The target is an MmpS family membrane protein from Chitinophaga.

Target sequence: MKLSQKLLLLSTLLLALFFTACKGKKDDPAPSGHKVKFKAIATAGSKITNTQFGASGGEVTSASNLNVTTWESPEVTYPGNVVSVYLGVGGDGKDANAVLKAQIYVDGVLKKESVTTGTVFIANVIYTF

Starting minibinder: NEKLQKYLDEFQKKFQKQFKKYIKRFSKKGEKEKSRELYKEFNETFSKSFKEAEKIALELLSQ

Folding the sequences together gives this model.
Amino acid sequence: MKLSQKLLLLSTLLLALFFTACKGKKDDPAPSGHKVKFKAIATAGSKITNTQFGASGGEVTSASNLNVTTWESPEVTYPGNVVSVYLGVGGDGKDANAVLKAQIYVDGVLKKESVTTGTVFIANVIYTF
Amino acid sequence: NEKLQKYLDEFQKKFQKQFKKYIKRFSKKGEKEKSRELYKEFNETFSKSFKEAEKIALELLSQ
Repeated sequence: MKLSQKLLLLSTLLLALFFTACKGKKDDPAPSGHKVKFKAIATAGSKITNTQFGASGGEVTSASNLNVTTWESPEVTYPGNVVSVYLGVGGDGKDANAVLKAQIYVDGVLKKESVTTGTVFIANVIYTF
Repeated sequence: NEKLQKYLDEFQKKFQKQFKKYIKRFSKKGEKEKSRELYKEFNETFSKSFKEAEKIALELLSQ
């Protein structure tokens, strides 16, 4: 057996052990990926005007000309091979103390949040699976 | 992927800070209607820059 073939067999064996360890969790529908929802929440009187979200290597969904104080995406299921997701939010705070929160929820759980303050709302948030 | 998340957090914070400073200059000049175009440009620029930052981070972590 050549050296390269031994390395390939060892690599395959290690991957098999890794997969066995990963299947110790209950109800893990790995093929379906992750259910993600994006949210933006602003101080009352403020305005969210633009959102954009997607995966690092995937399609991008954008909304513009919004006039809301809270916004959320539809729930999106990303394949299990997606490395990360992101949200970008723009808008106008009502005053210097206004707050914008940009949030990523995965499977109903808040995983990442970015916060900005003031009259210029620029917030982006990235979550890696 | 904790190391990847930390790298991308630093990128996100720097990107957000730099763009916010840029947009504030226009707000002080009283050009608020142009800010909606700048918010769209921010989101598009972030999307492209994030893809490149992720690529670089993954290459560095594979060393």

All structures here are models, and the effects on binding are estimates that no experiment has tested.

Q: Does a variant with N to S at position 1, E to L at position 41 and S to P at position 47 bind the target more tightly than the starting binder?

A: Yes, it is predicted to. On binder helix 2, S47 hydrogen-bonds to and rests against target Y86, whereas P47 trades that bond for broader packing against target Q52, V60 and Y86. S1, in the opening loop, keeps the backbone bond to target T128, and position 41 makes no lasting contact either way. Binder R36 also loses an unfavorable closeness to target K47. The nonpolar proline ring may suit its patch, but no replacement can take sole credit. All three carry forward into the parent, the best design so far, on which each trial builds.

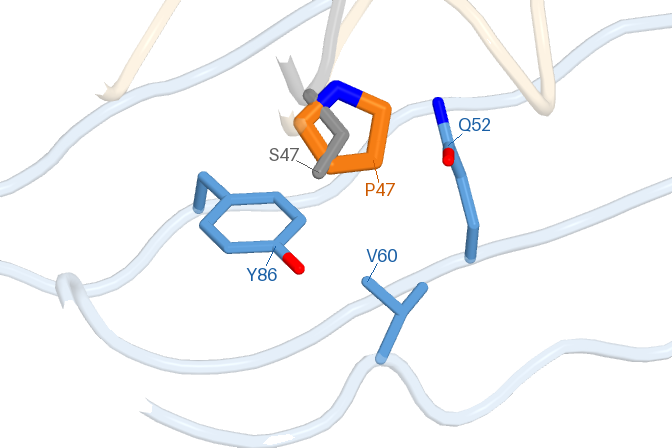
S to P at position 47 beside target Q52, V60 and Y86, with the old side chain gray, the new one orange and target residues blue. Dashes in these pictures mark polar contacts in a single prediction; only those that persist from model to model count as bonds in the text.

Q: Would Q to W at position 5, N to H at position 43 and F to N at position 46 likely compromise the binder's hold?

A: Yes, severely, by prediction. The variant has no reliable placement on the target. In the parent, Q5 on helix 1 hydrogen-bonds to target I126 and T128. On helix 2, N43 bonds to target N50, and F46 lies across target Y86, G88, N124 and I126. Losing both an amide's bonds and a ring's packing could explain the result. The parent stays.

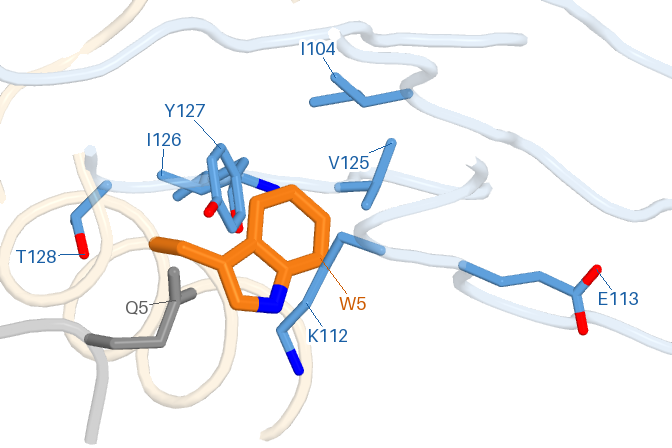
Q to W at position 5, overlaid on the parent's pose, near target K112, I126, Y127 and T128.

Q: Hypothetically, would F to L at position 50 make the binder worse or better?

A: Worse, in the model, so it is set aside. F50 on helix 2 covers target S56, S84, Y86 and I126, while the smaller leucine reaches only the last two. Binder Q12 also loses its bond to target S114. Reduced coverage may be the cost in this setting.

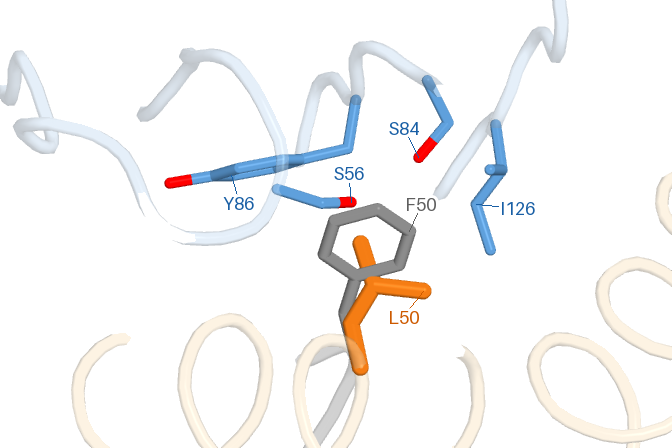
F to L at position 50, with target S56, S84, Y86 and I126.

Q: Is combining Q to D at position 5, F to L at position 19 and E to D at position 54 harmful or helpful?

A: Very harmful, the prediction suggests, and the parent stands. No dependable complex emerges. The parent's E54, on helix 2, hydrogen-bonds to target S56 and S84, while F19 on helix 1 only grazes target I122. Aspartate may be too short at positions 5 and 54, and it lacks the donor group Q5 offers the target backbone.

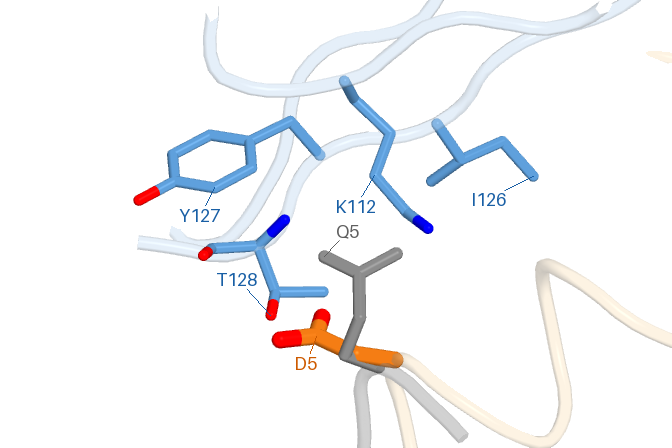
Q to D at position 5, overlaid on the parent's pose, near target K112, I126, Y127 and T128.

Q: Briefly, what do F to K at position 15, F to Y at position 42 and P to T at position 47 do to binding?

A: They greatly impair predicted binding and are dropped. K15 on helix 1 loses a faint contact with target N124. On helix 2, Y42 gains a bond to target N124 but leaves G88, and T47 bonds to target Q52 but leaves Y86. The binder shifts, and its Q12 and Q16 both release target S114. The new bonds apparently cannot repay these losses.

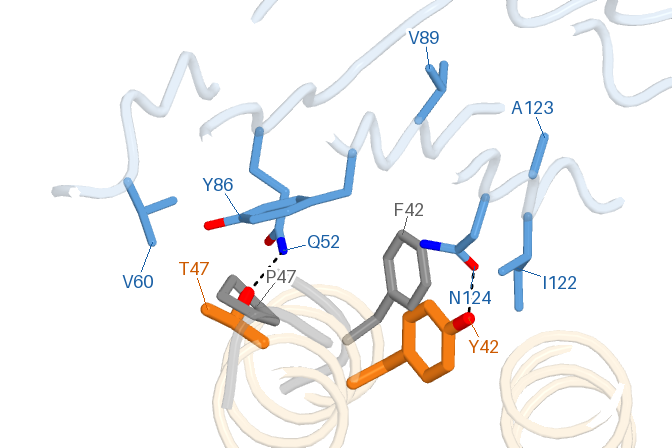
F to Y at position 42 and P to T at position 47, with target Q52, V60, Y86, I122 and N124.

Q: Does the variant with Q to Y at position 12, F to Q at position 15 and P to N at position 47 bind more tightly than the parent?

A: No, predicted binding is much weaker, and the parent remains. The model cannot settle on a placement. Q12 on helix 1 normally bridges target S114 and the backbone of N124, an arrangement a bulky tyrosine probably cannot copy. The packing of binder P47 and the light touch of F15 are replaced too, so the blame may be shared.

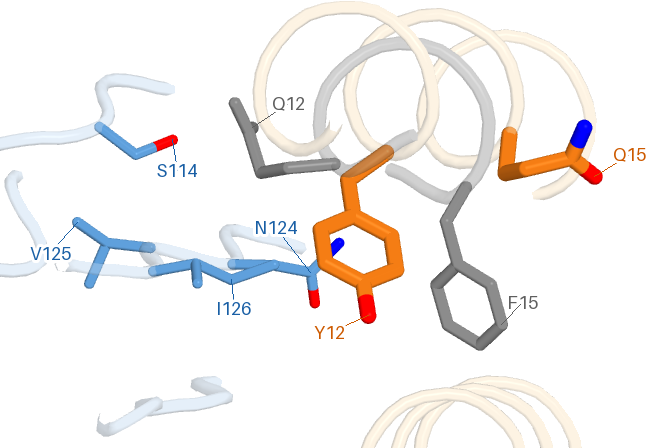
Q to Y at position 12 and F to Q at position 15, overlaid on the parent's pose, near target S114, N124 and I126.

Q: Would K to E at position 24 likely compromise the hold?

A: Unlikely; the computed hold tightens, and this becomes the parent. Both side chains rest on target V120 from helix 1. Nearby, binder K20 exchanges packing on V120 for a bond to its backbone. Glutamate one helical turn away might help position that lysine, though its own contacts do not explain the gain.

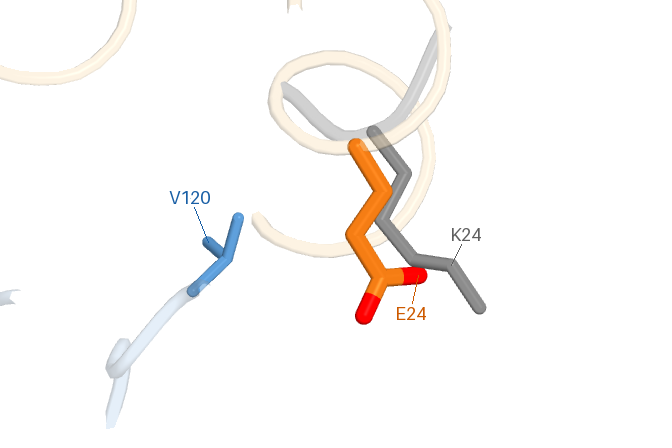
K to E at position 24 beside target V120, with the old binder overlaid on the new pose.

Q: Would F to Y at position 19, L to F at position 41 and K to Y at position 55 make the binder worse or better?

A: Worse, as modeled, and none is kept. F41 on helix 2 newly reaches target I122 and N124, but Y19 loses its brush with I122, and position 55 on helix 2 stays out of contact. The binder moves, taking its Q12 off target I126 and its F50 off target S84. The added ring may disturb the existing fit.

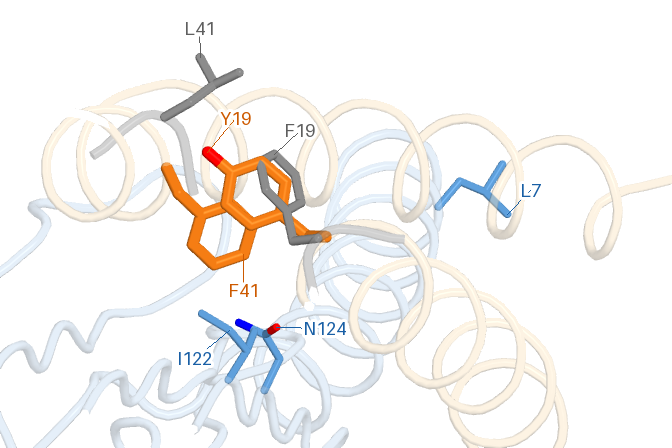
F to Y at position 19 and L to F at position 41, with target I122 and N124.

Q: Are F to A at position 26, N to A at position 43 and F to L at position 50 together harmful or helpful?

A: Helpful, by prediction, and all three enter the parent. Position 26 on helix 1 has no lasting target contact before or after. A43 gives up target N50 but still packs against Q52. L50 leaves target S84, yet this time holds S56 along with Y86 and I126. Since leucine alone fared worse earlier, its value seems to depend on the surrounding residues. Alanine's preference for helices may also contribute.

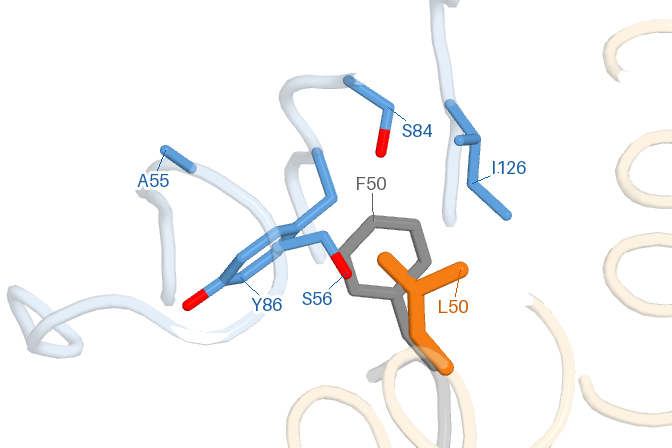
F to L at position 50, with target A55, S56, S84, Y86 and I126.

Q: In short, how do L to I at position 4, Q to I at position 5 and D to A at position 9 affect binding?

A: They impair it in the model, so the parent stays. Early in helix 1, I4 only skims target T128, where leucine packed. I5 touches T128 but cannot form glutamine's hydrogen bonds, and A9 loses the salt bridge to target K112. Binder S1 also releases T128. This end of the interface appears to need its polar links.

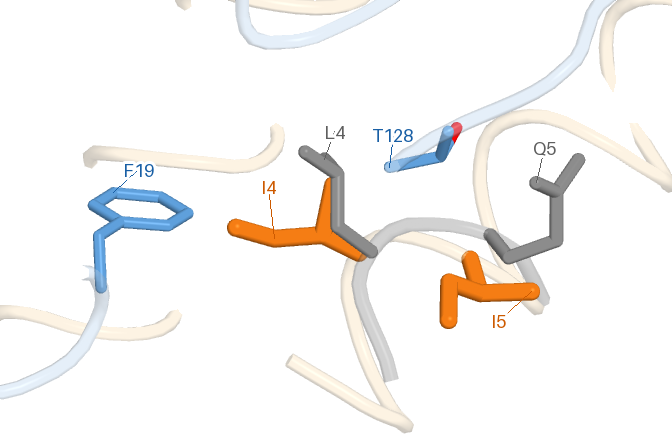
L to I at position 4 and Q to I at position 5 near target T128, with the old binder overlaid on the new pose.

Q: Do S to L at position 1, I to Y at position 23 and F to M at position 46 give tighter binding than the parent?

A: No, far weaker binding is expected, and they are discarded. No trustworthy pose is found. The parent's S1 bonds to target T128 through its backbone, which leucine could also do. Likelier causes are crowding where I23 on helix 1 meets target V120 and I122, or losing the flat ring of F46 over target Y86 and G88.

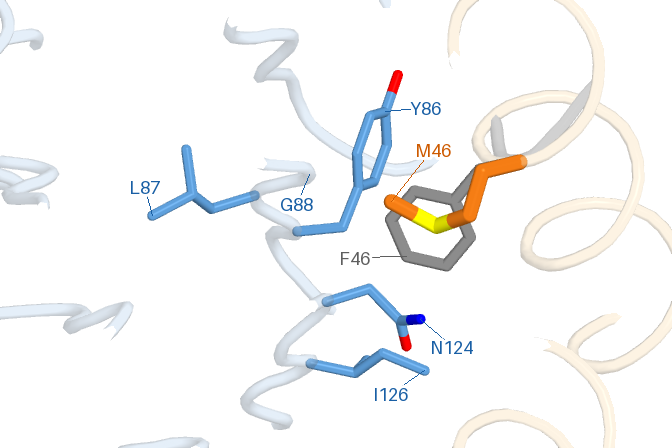
F to M at position 46, with target Y86, G88, N124 and I126.

Q: Would E to L at position 24, F to D at position 42 and L to K at position 50 likely compromise the hold?

A: Yes, the predicted damage is large, and the parent is retained. The binder's placement becomes uncertain. In the parent, E24 touches target V120, F42 covers target G88, V89, I122 and N124, and L50 lies on target S56, Y86 and I126. Putting charges into the latter two packed sites is probably costly.

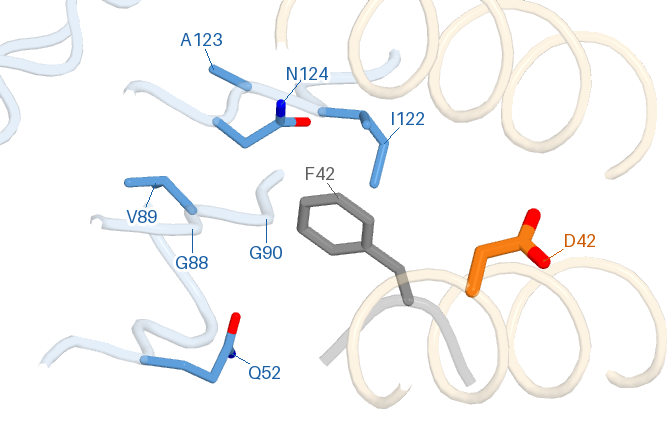
F to D at position 42, overlaid on the parent's pose, near target G88, V89, I122 and N124.

Q: Hypothetically, would I to A at position 23 leave the binder worse or better?

A: Much worse, the model says, so isoleucine stays. I23 packs against target V120 and I122, which alanine hardly reaches. On helix 2, binder Y39, A43 and F46 each lose a contact as well. This single replacement suggests that filling the small hydrophobic patch helps seat both helices.

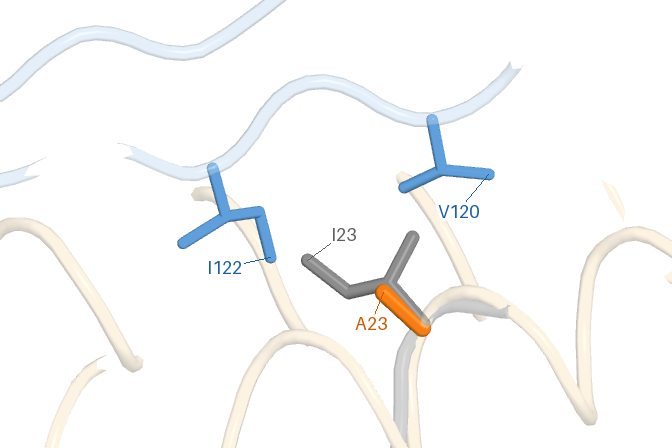
I to A at position 23 beside target V120 and I122, with the old binder overlaid on the new pose.

Q: Is the set of S to T at position 1, A to N at position 43 and L to W at position 50 harmful or helpful?

A: Strongly harmful, as computed, and it is not adopted. T1 adds bonds to target T128 and F129, N43 bonds to target N50 and Q52, and W50 spreads onto target A55, S84 and V85. However, binder F11 and Q12 leave target I126, and Q12 releases S114. The large ring may displace helix 1, though the contacts do not establish a cause.

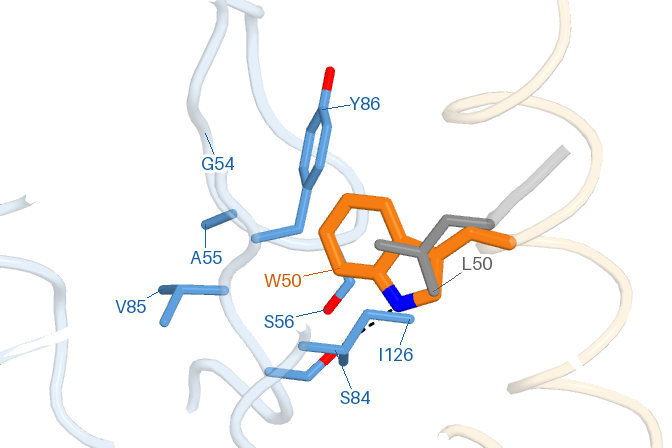
L to W at position 50, with target A55, S56, S84, V85, Y86 and I126.

Q: Briefly, what follows for binding from F to N at position 42, A to L at position 43 and K to E at position 51?

A: A steep predicted decline, leaving the parent in place. All three sit on helix 2. N42 bonds to target N124 but uncovers G88 and V89, which L43 now reaches, and E51 loses lysine's contact with target G57. Binder F46 also leaves target G88. Leucine next door may be a poor substitute for the phenylalanine ring.

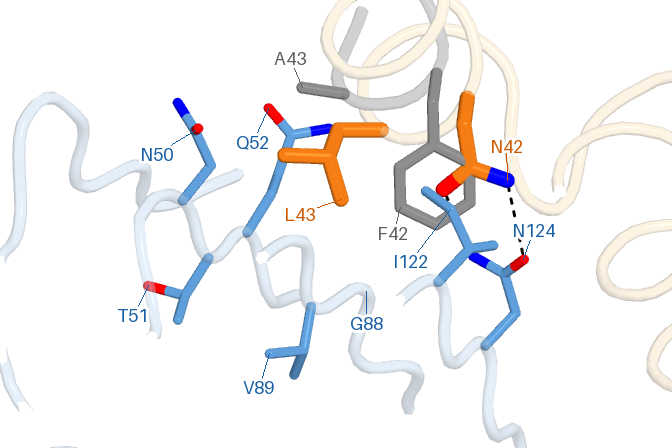
F to N at position 42 and A to L at position 43, with target N50, Q52, G88, V89, I122 and N124.

Q: Does the variant with Q to N at position 16, F to D at position 19 and E to K at position 54 bind more tightly than the parent?

A: No, it is predicted to bind far more weakly and is not kept. It has no convincing pose. Q16 on helix 1 bonds to target S114 and the backbones of V115, I122 and N124, a span asparagine may be too short for. D19 would put a charge near target I122, and K54 cannot accept hydrogen bonds from target S56 and S84 as glutamate can.

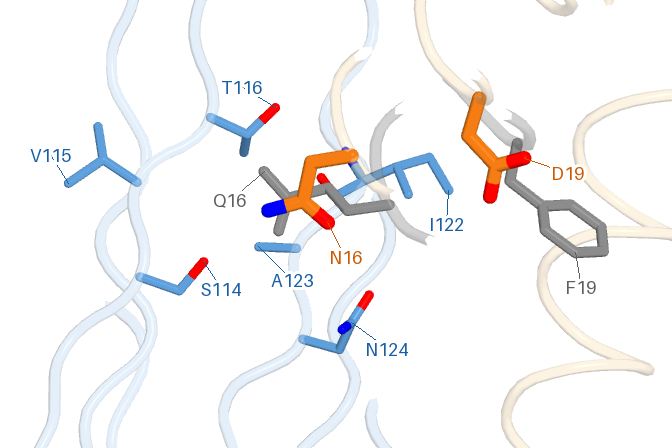
Q to N at position 16 and F to D at position 19, overlaid on the parent's pose, near target S114, V115, I122 and N124.

The best design overall comes from the ninth trial. It carries S1, E24, A26, L41, A43, P47 and L50, has a confidently modeled interface, and is predicted to bind far better than the starting binder.

Final sequence: SEKLQKYLDEFQKKFQKQFKKYIERASKKGEKEKSRELYKLFAETFPKSLKEAEKIALELLSQ

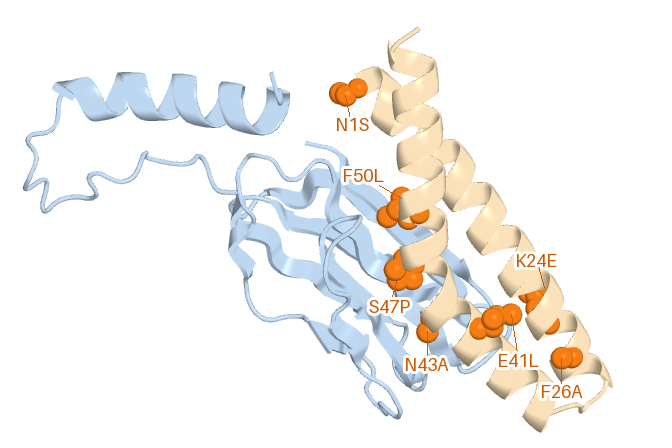
The final complex, with the target pale blue, the binder pale orange and side chains that differ from the start as orange spheres.

The predictions favor two helices lying across the target's strands. Helix 1 needs polar side chains of the right reach: Q5, Q12 and Q16 to bond with the exposed backbone and nearby hydroxyls, D9 to pair with target K112, and K20 to meet target T116 and T117. Binder I23 should fill the patch at target V120 and I122, with glutamate preferred over lysine at position 24. Only these last two preferences are isolated on this helix; the rest are inferred from contacts and combined replacements.

On helix 2, the models favor phenylalanine at 42 and 46 over target G88 and its neighbors, proline at 47 against target V60 and Y86, and a moderate hydrophobic side chain at 50, with leucine succeeding alongside A26 and A43. Binder Y39 bonds to target G91 and D92, and E54 to target S56 and S84. The predictions argue against shrinking I23, shortening the hydrogen-bonding side chains, putting polar or charged groups in place of the central rings, and adding bulk that wins local contacts while loosening those of helix 1.